The target was a response regulator transcription factor from Legionella.

Target sequence: MKKIKLYIVDDNEAICDALFLLLNSVYKDQLELKIFNHPAHFLQQYSPEWDGCLIVDMNIPSMSGLELVQEIKSNPCKLKIFMMSGSAKESIINTQLNYGIDEFIEKPFKTDLFLEKITNLI

Starting binder sequence: SDFARGRAALLFYAVSEGLDAEEIADEALEKPSPRELADSLVAEFEKQGSDEEAEEAMDKALDLLAERSGRDPSYFRDLFEEALRRRRRQ

Modelled complex:
Amino acid sequence: MKKIKLYIVDDNEAICDALFLLLNSVYKDQLELKIFNHPAHFLQQYSPEWDGCLIVDMNIPSMSGLELVQEIKSNPCKLKIFMMSGSAKESIINTQLNYGIDEFIEKPFKTDLFLEKITNLI
Amino acid sequence: SDFARGRAALLFYAVSEGLDAEEIADEALEKPSPRELADSLVAEFEKQGSDEEAEEAMDKALDLLAERSGRDPSYFRDLFEEALRRRRRQ
């Protein structure tokens, strides 16, 4: 059975805990999840060969999620990009077009919508 | 269940961050039952360390749930306290 590879980059531990519980409840033993509270820690481990879905918060103090995506997209990248944001303005839509962001959700979000969007990407 | 726990954790997060949590509260109220919701909230409250910030966030979450369900302000607080007593007997 194929593993479902998900990566979370968000400095807020509470949202990371919530996402882990939700994802684990659905995918269980299929889930291979890595959580990074610092974008630098993600970049230190990241390899262009990684596949799956990166769930990344746009608003990270040390390095924004957008900056993180720009860094990894400077080379061919296999990850699907799921951006979380506190804003659903037109600028988010333009960001998707310009940076190859595959999905977006505005915080705070309903659990069913989040899980539906993840399922559609994997 | 992890799913009920996840919804409780998301509600806790939204309230803790001062975000508009009304839709998340409505979602939590649909399923599971109020008793299962209270059990999930206690589990999240204790996971967060049961400190003053967690107490403030939980109080706000319980008040929001009462408001969104049209119940007396004490309804979810009583369920939470009973769930906490059950958990501590284990």

Every structure and binding outcome described here was computed rather than measured.

In the D2L/R5V/E27D mutant, predicted recognition of the target was far poorer than in the starting binder, which remained the parent. On the parent's first helix, D2 hydrogen-bonded to target N24 and R5 lay against target L21. On its second, E27 hydrogen-bonded to the backbone of target T111 and D112. The mutant could not be placed reliably on the target, and no single swap could be blamed.

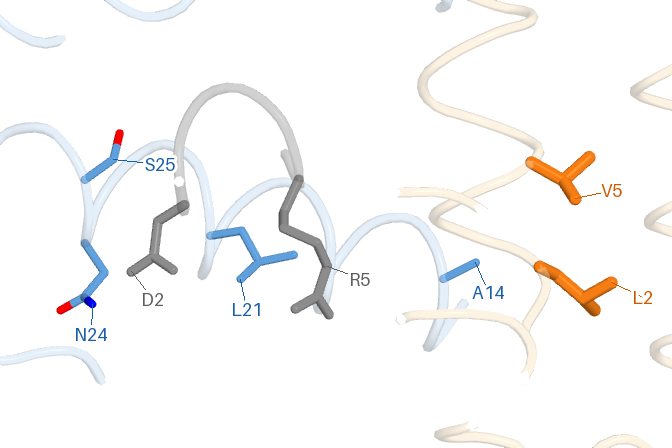
D2L and R5V overlaid on the parent's pose, with old side chains in gray, new ones in orange and target A14, L21, N24 and S25 in blue. In every panel, a dashed line is a polar contact in that particular model; the text goes by what most predictions agree on, which may be fewer bonds.

The hydrophobic swaps Y13F, E17L and Q48F in the binder greatly weakened predicted binding. In the parent, Y13 rested on target N12, A14 and I15 and hydrogen-bonded to target K107, while E17 hydrogen-bonded to target N12. Binder Q48, on the third helix, had no lasting contact. Phenylalanine and leucine side chains cannot make those bonds, which may explain why no clear binding mode emerged.

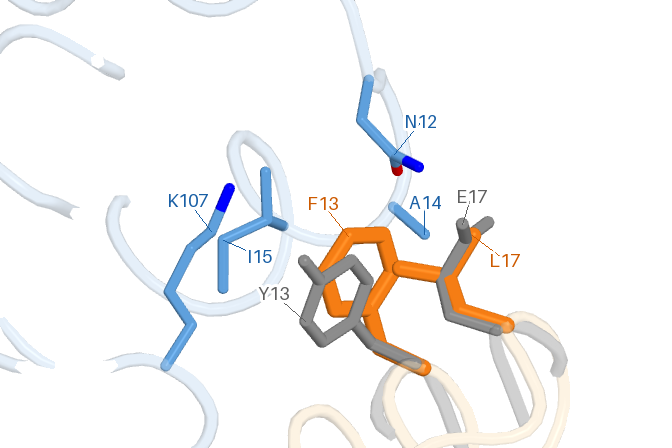
Y13F and E17L overlaid on the parent's pose, beside target N12, A14, I15 and K107.

The G6V/Y13T/E27R mutant showed much poorer predicted binding and no dependable placement. Binder G6, on the first helix, had only grazed target A18, L21 and L22, and a branched valine may have crowded them. Threonine was probably too short to replace binder Y13, and arginine at 27 put a positive charge near target K110. Any of these could have contributed.

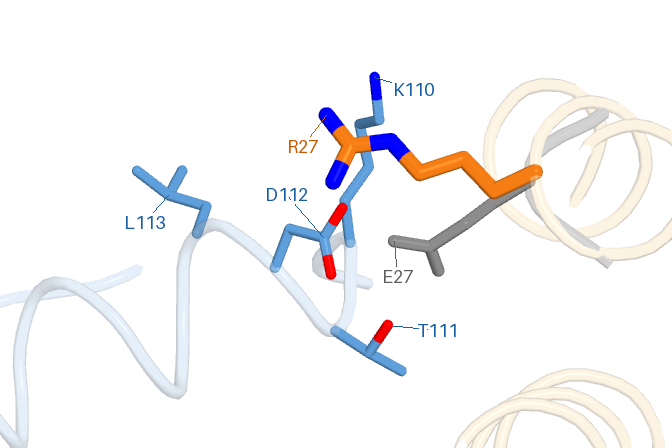
E27R overlaid on the parent's pose, beside target K110, T111, D112 and L113.

Predicted engagement of the target by the D2L mutant intensified. Binder position 2 gave up its hydrogen bond to target N24 but stayed against target S25, and binder E44 came near the like-charged target D17. Neither change is an obvious gain, though leucine may cost less to shield from water than aspartate. This mutant became the parent, and it suggested that D2L alone had not caused the first mutant's loss.

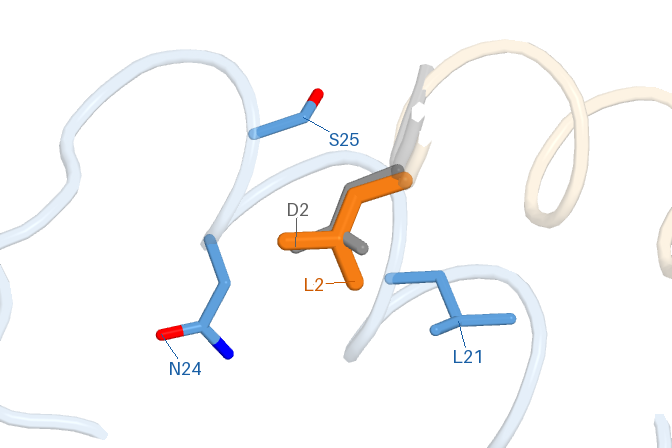
D2L beside target L21, N24 and S25.

In the A9S/L10I/E27D mutant, modelled recognition was far poorer than in the new parent, and the binder's position was uncertain. Binder A9 and L10, on the first helix, had made nonpolar contacts with target A18 and F109, respectively. Serine adds polarity and isoleucine branches close to the backbone, so either might have disturbed that fit. Their effects could not be separated from that of shortening binder E27.

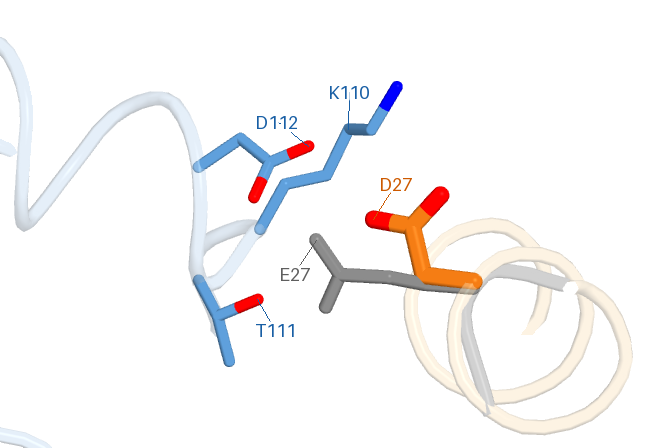
E27D overlaid on the parent's pose, beside target K110, T111 and D112.

Together, L10R, I24S and E44P in the binder sharply weakened predicted binding, leaving no trustworthy arrangement of the complex. Binder L10 and the second helix's I24 had both covered target F109, with I24 also meeting target P108. Charged and small polar side chains are probably poor partners for those rings, and proline at 44 may have distorted the binder's third helix.

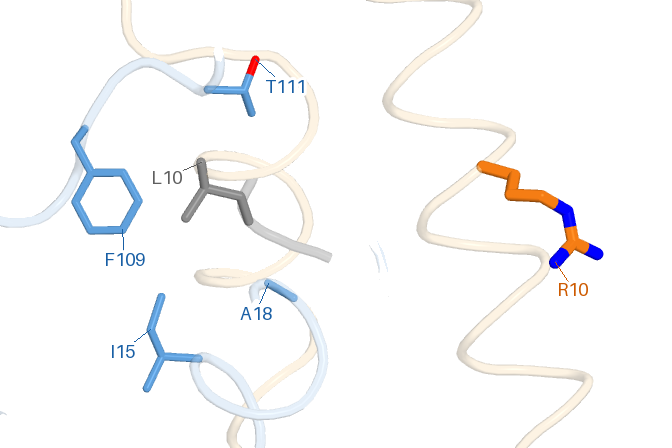
L10R overlaid on the parent's pose, beside target I15, A18, F109 and T111.

The L2D/R7L/I24V mutant showed essentially unchanged predicted binding and was not kept. Binder D2 regained its hydrogen bond to target N24, and the shorter V24 held target P108 but lost F109. On the first helix, R7L exchanged a hydrogen bond to target T111 and a salt bridge to target D112 for simple packing against T111. Binder K31 now paired with D112, and binder F3 reached T111, so gains and losses may have cancelled.

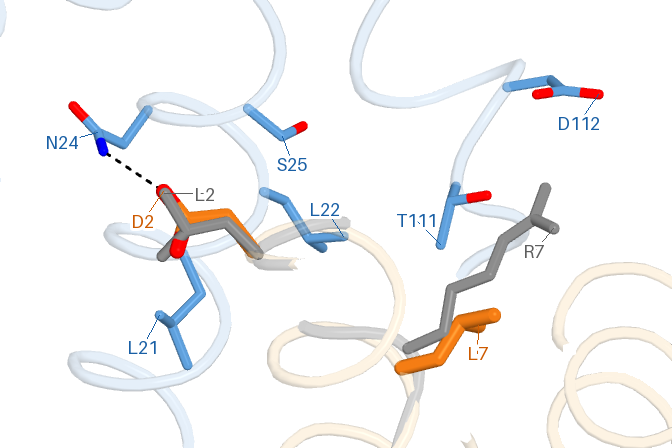
L2D and R7L beside target L21, L22, N24, S25, T111 and D112.

Computed engagement of the target by the S33T mutant grew stronger. Position 33 lay in a binder loop and made no consistent contact with the target as either serine or threonine, so the contacts did not explain the gain. S33T joined D2L in the parent.

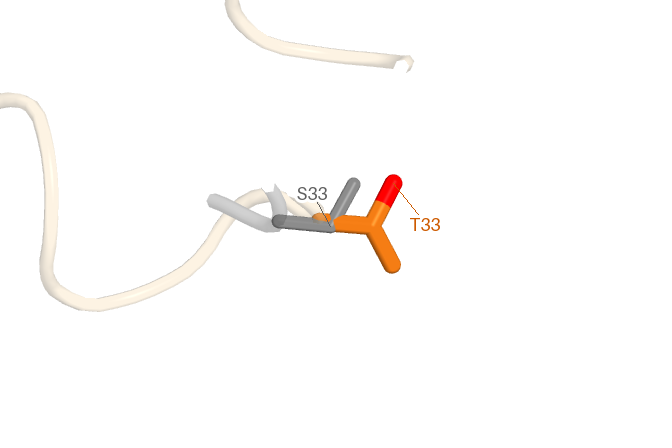
S33T, with no target residue near enough to be drawn.

In the I24V/E27D/Q48R mutant, predicted recognition was improved over the parent, and all three swaps were carried forward. Binder E27 had sat close to the negative charge of target D112. The shorter D27 avoided it, kept a hydrogen bond to the backbone of target T111 and formed a salt bridge with target K110. Binder V24 again retained only target P108, and R48, like Q48, just brushed target A14. Better charge pairing was a plausible cause, although E27D was not tested alone. Its earlier appearances in much poorer mutants may have reflected the accompanying swaps.

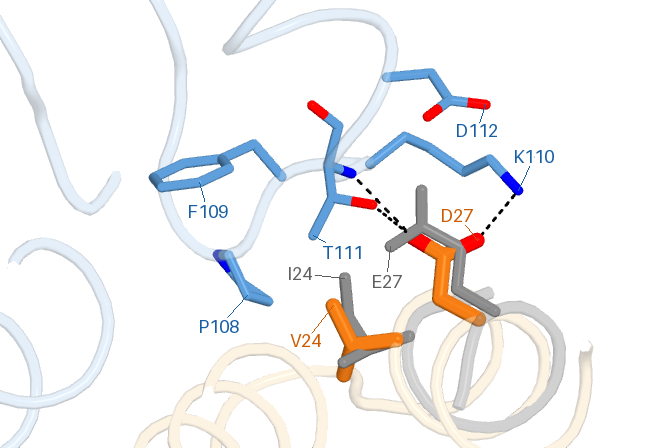
E27D and I24V beside target P108, F109, K110, T111 and D112.

The helix swaps G6A, E44V and F45Y in the binder strengthened predicted binding, and this mutant became the parent. The added methyl of binder A6 settled against target L21 and L22, which glycine had scarcely reached, and binder L2 also gained contact with L21. On the third helix, E44V removed a negative charge near target D17, while position 45 stayed off the interface. Closer packing and reduced repulsion could both have helped, but their shares were unknown.

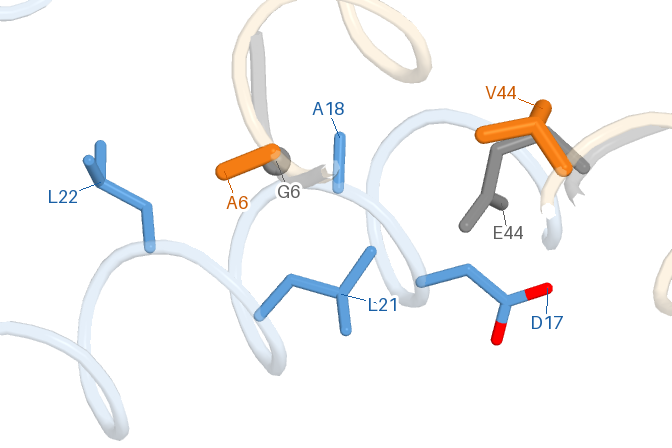
G6A and E44V beside target D17, A18, L21 and L22.

The R5F/L19K/D27H mutant showed far poorer modelled binding. Binder F5 spread across target D17, A18 and L21, but binder L2 lost target N24 and S25, and A6 lost L21. In the loop after the first helix, L19K traded packing against target P108 for a hydrogen bond to the backbone of target G86. Binder H27 still bonded to target T111 but lacked the salt bridge to target K110. The new contacts apparently did not make up for those lost.

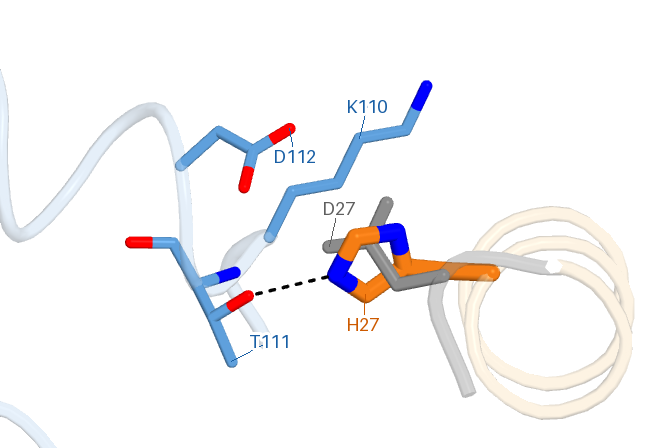
D27H beside target K110, T111 and D112.

Predicted engagement of the target by the E23D/V42A/Y45F mutant persisted about unchanged, and the parent was retained. On the binder's second helix, D23 lay against target K110 as E23 had. Binder positions 42 and 45 had no regular target contact before or after. Reverting Y45 at no evident cost hinted that the earlier gain owed more to G6A or E44V.

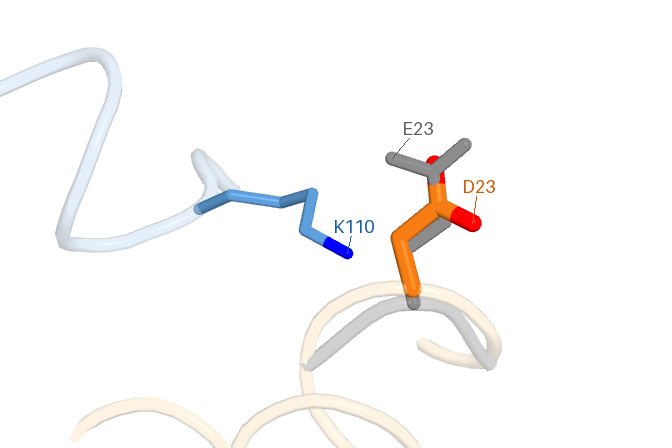
E23D beside target K110.

In the L19E mutant, predicted recognition was far poorer than in the parent. Binder E19 still lay against target P108, but the salt bridge between binder D27 and target K110 disappeared. A proline ring offers a carboxylate no polar partner, so keeping the contact probably mattered less than keeping it hydrophobic. This single swap also suggested that L19K had contributed to the earlier loss.

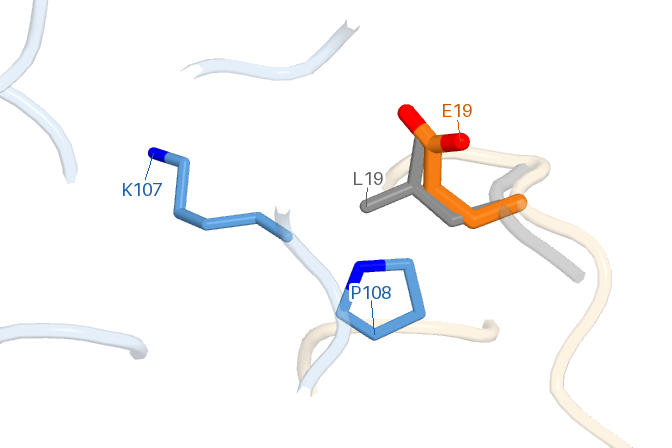
L19E beside target K107 and P108.

Combining L2Y, L19M and D27E in the binder weakened predicted binding. Binder Y2 kept target S25 but lost L21 and N24, while M19 remained nonpolar and reached target K107 as well as P108. Binder E27 regained a hydrogen bond to the backbone of target D112, but it again approached that residue's charge and lost the salt bridge to target K110. This fitted a preference for aspartate at 27 without isolating it.

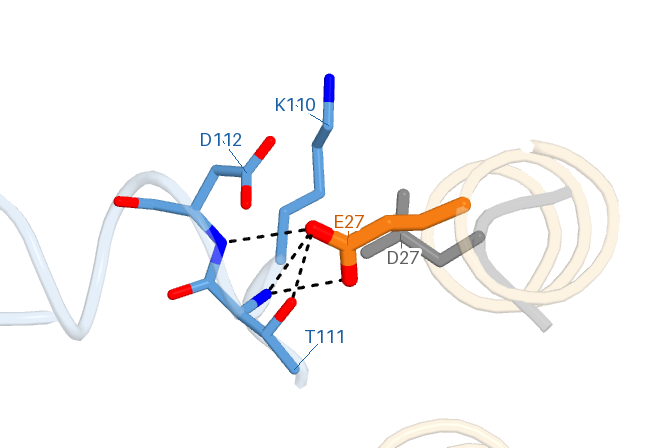
D27E beside target K110, T111 and D112.

The R7I/L19E/D27E mutant showed much poorer computed binding. Binder I7 hardly reached target T111 and lost arginine's polar bonds to T111 and D112, while binder E27 again lacked the salt bridge to target K110. As with R7L, binder F3 and K31 picked up T111 and D112, respectively. L19E had been very damaging alone, so it may have accounted for the result.

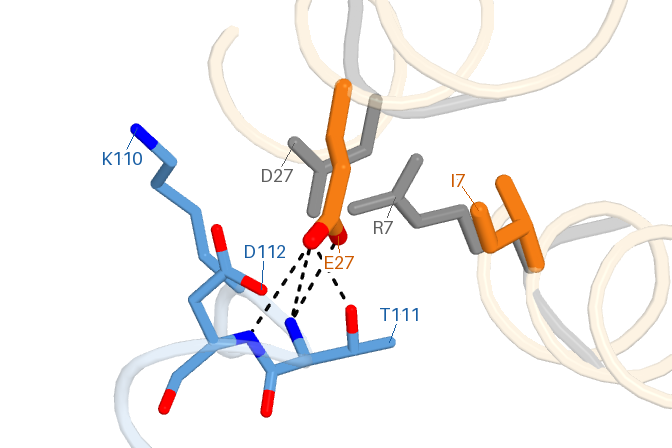
D27E and R7I beside target K110, T111 and D112.

Predicted engagement of the target by the L2M/R7Y/E23L mutant waned sharply. Binder M2 lost target L21, Y7 replaced none of arginine's contacts, and L23 only skimmed target P108 and K110. Binder L10 also came away from target F109, and D27 lost its salt bridge to K110. The damage thus seemed to extend beyond the swapped positions.

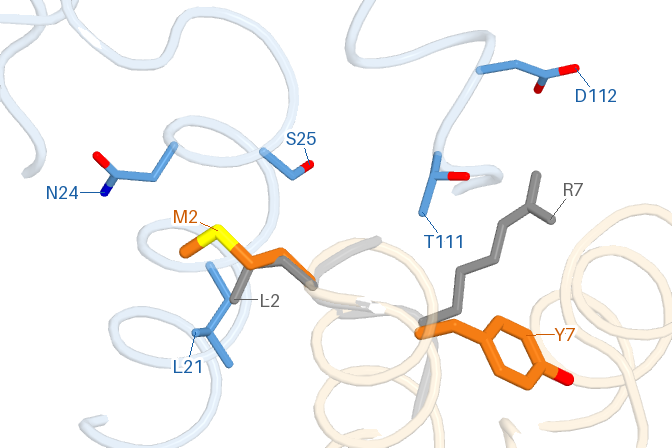
L2M and R7Y beside target L21, N24, S25, T111 and D112.

In the R5A mutant, modelled recognition was far poorer than in the parent. Both side chains made only glancing contact with target L21, so direct contacts did not explain the size of the loss. Binder L2 did lose target L21 and N24, and the salt bridge from binder D27 to target K110 broke. Arginine may have helped position the first helix indirectly, which would fit the poor predictions for mutants carrying R5V or R5F.

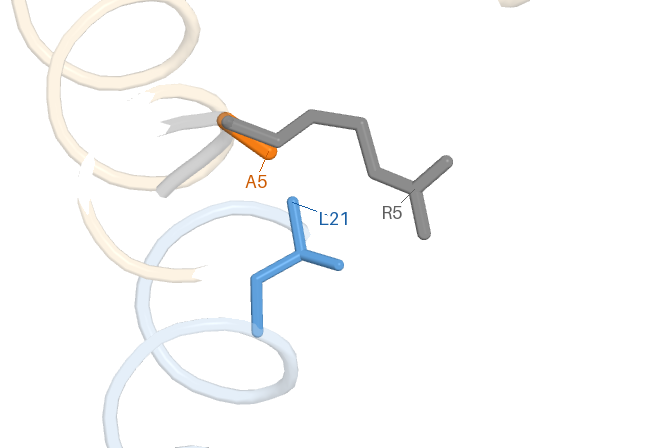
R5A beside target L21.

The loop swap D20M in the binder greatly weakened predicted binding, and no reliable docking was found. Binder D20 had only a marginal contact with target P108, too little to explain the result. Aspartate just ahead of a helix often caps it, so methionine may have unsettled the second helix or the loop that presented binder L19.

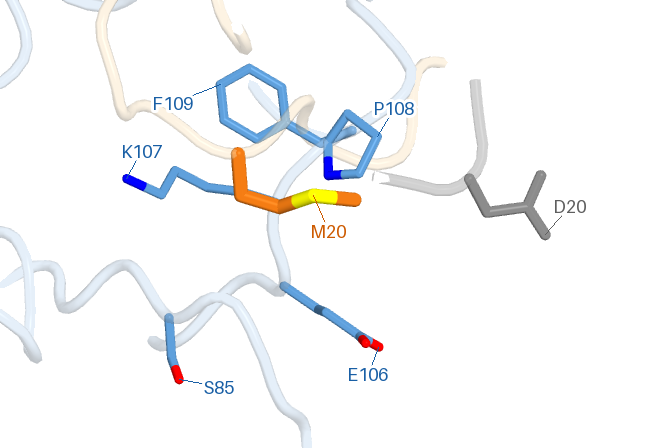
D20M overlaid on the parent's pose, beside target S85, E106, K107, P108 and F109.

The best design overall was the parent carrying D2L, G6A, I24V, E27D, S33T, E44V, F45Y and Q48R. It was predicted to bind far better than the starting binder, with a confidently modelled interface.

Final binder sequence: SLFARARAALLFYAVSEGLDAEEVADDALEKPTPRELADSLVAVYEKRGSDEEAEEAMDKALDLLAERSGRDPSYFRDLFEEALRRRRRQ

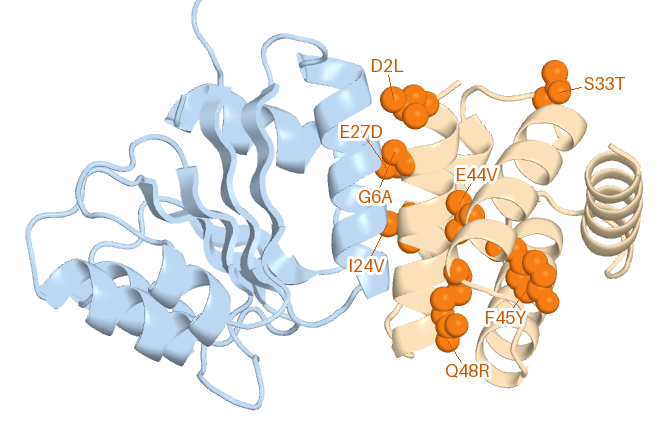
The whole final complex, with the target in pale blue, the binder in pale orange and side chains that differ from the start as orange spheres.

The predictions favored a largely nonpolar first helix against target A18, L21, L22 and F109, supplied by binder L2, F3, A6, A9 and L10. Leucine outperformed aspartate at position 2 as a single swap, and alanine appeared to suit the small space at 6. Farther along, binder Y13 and E17 provided hydrogen bonds to target K107 and N12, though neither was changed alone. Target P108 was best covered by hydrophobic side chains, namely binder A14, V24 and, on the clearest evidence, L19.

Around that core, the predictions favored matched charges: a short acid at binder 27 to pair with target K110 and bond to the backbone of T111, either acid at 23, and possibly no acid at 44 near target D17. Binder R7 bonded to target T111 and D112, although leucine was tolerated there in one combination. The models argued against charge at binder 19 and, less directly, against polar replacements at 9, 10 and 24 or loss of the acid at 27. They also favored keeping binder R5 and D20, whose replacement was very costly despite their slight contact with the target.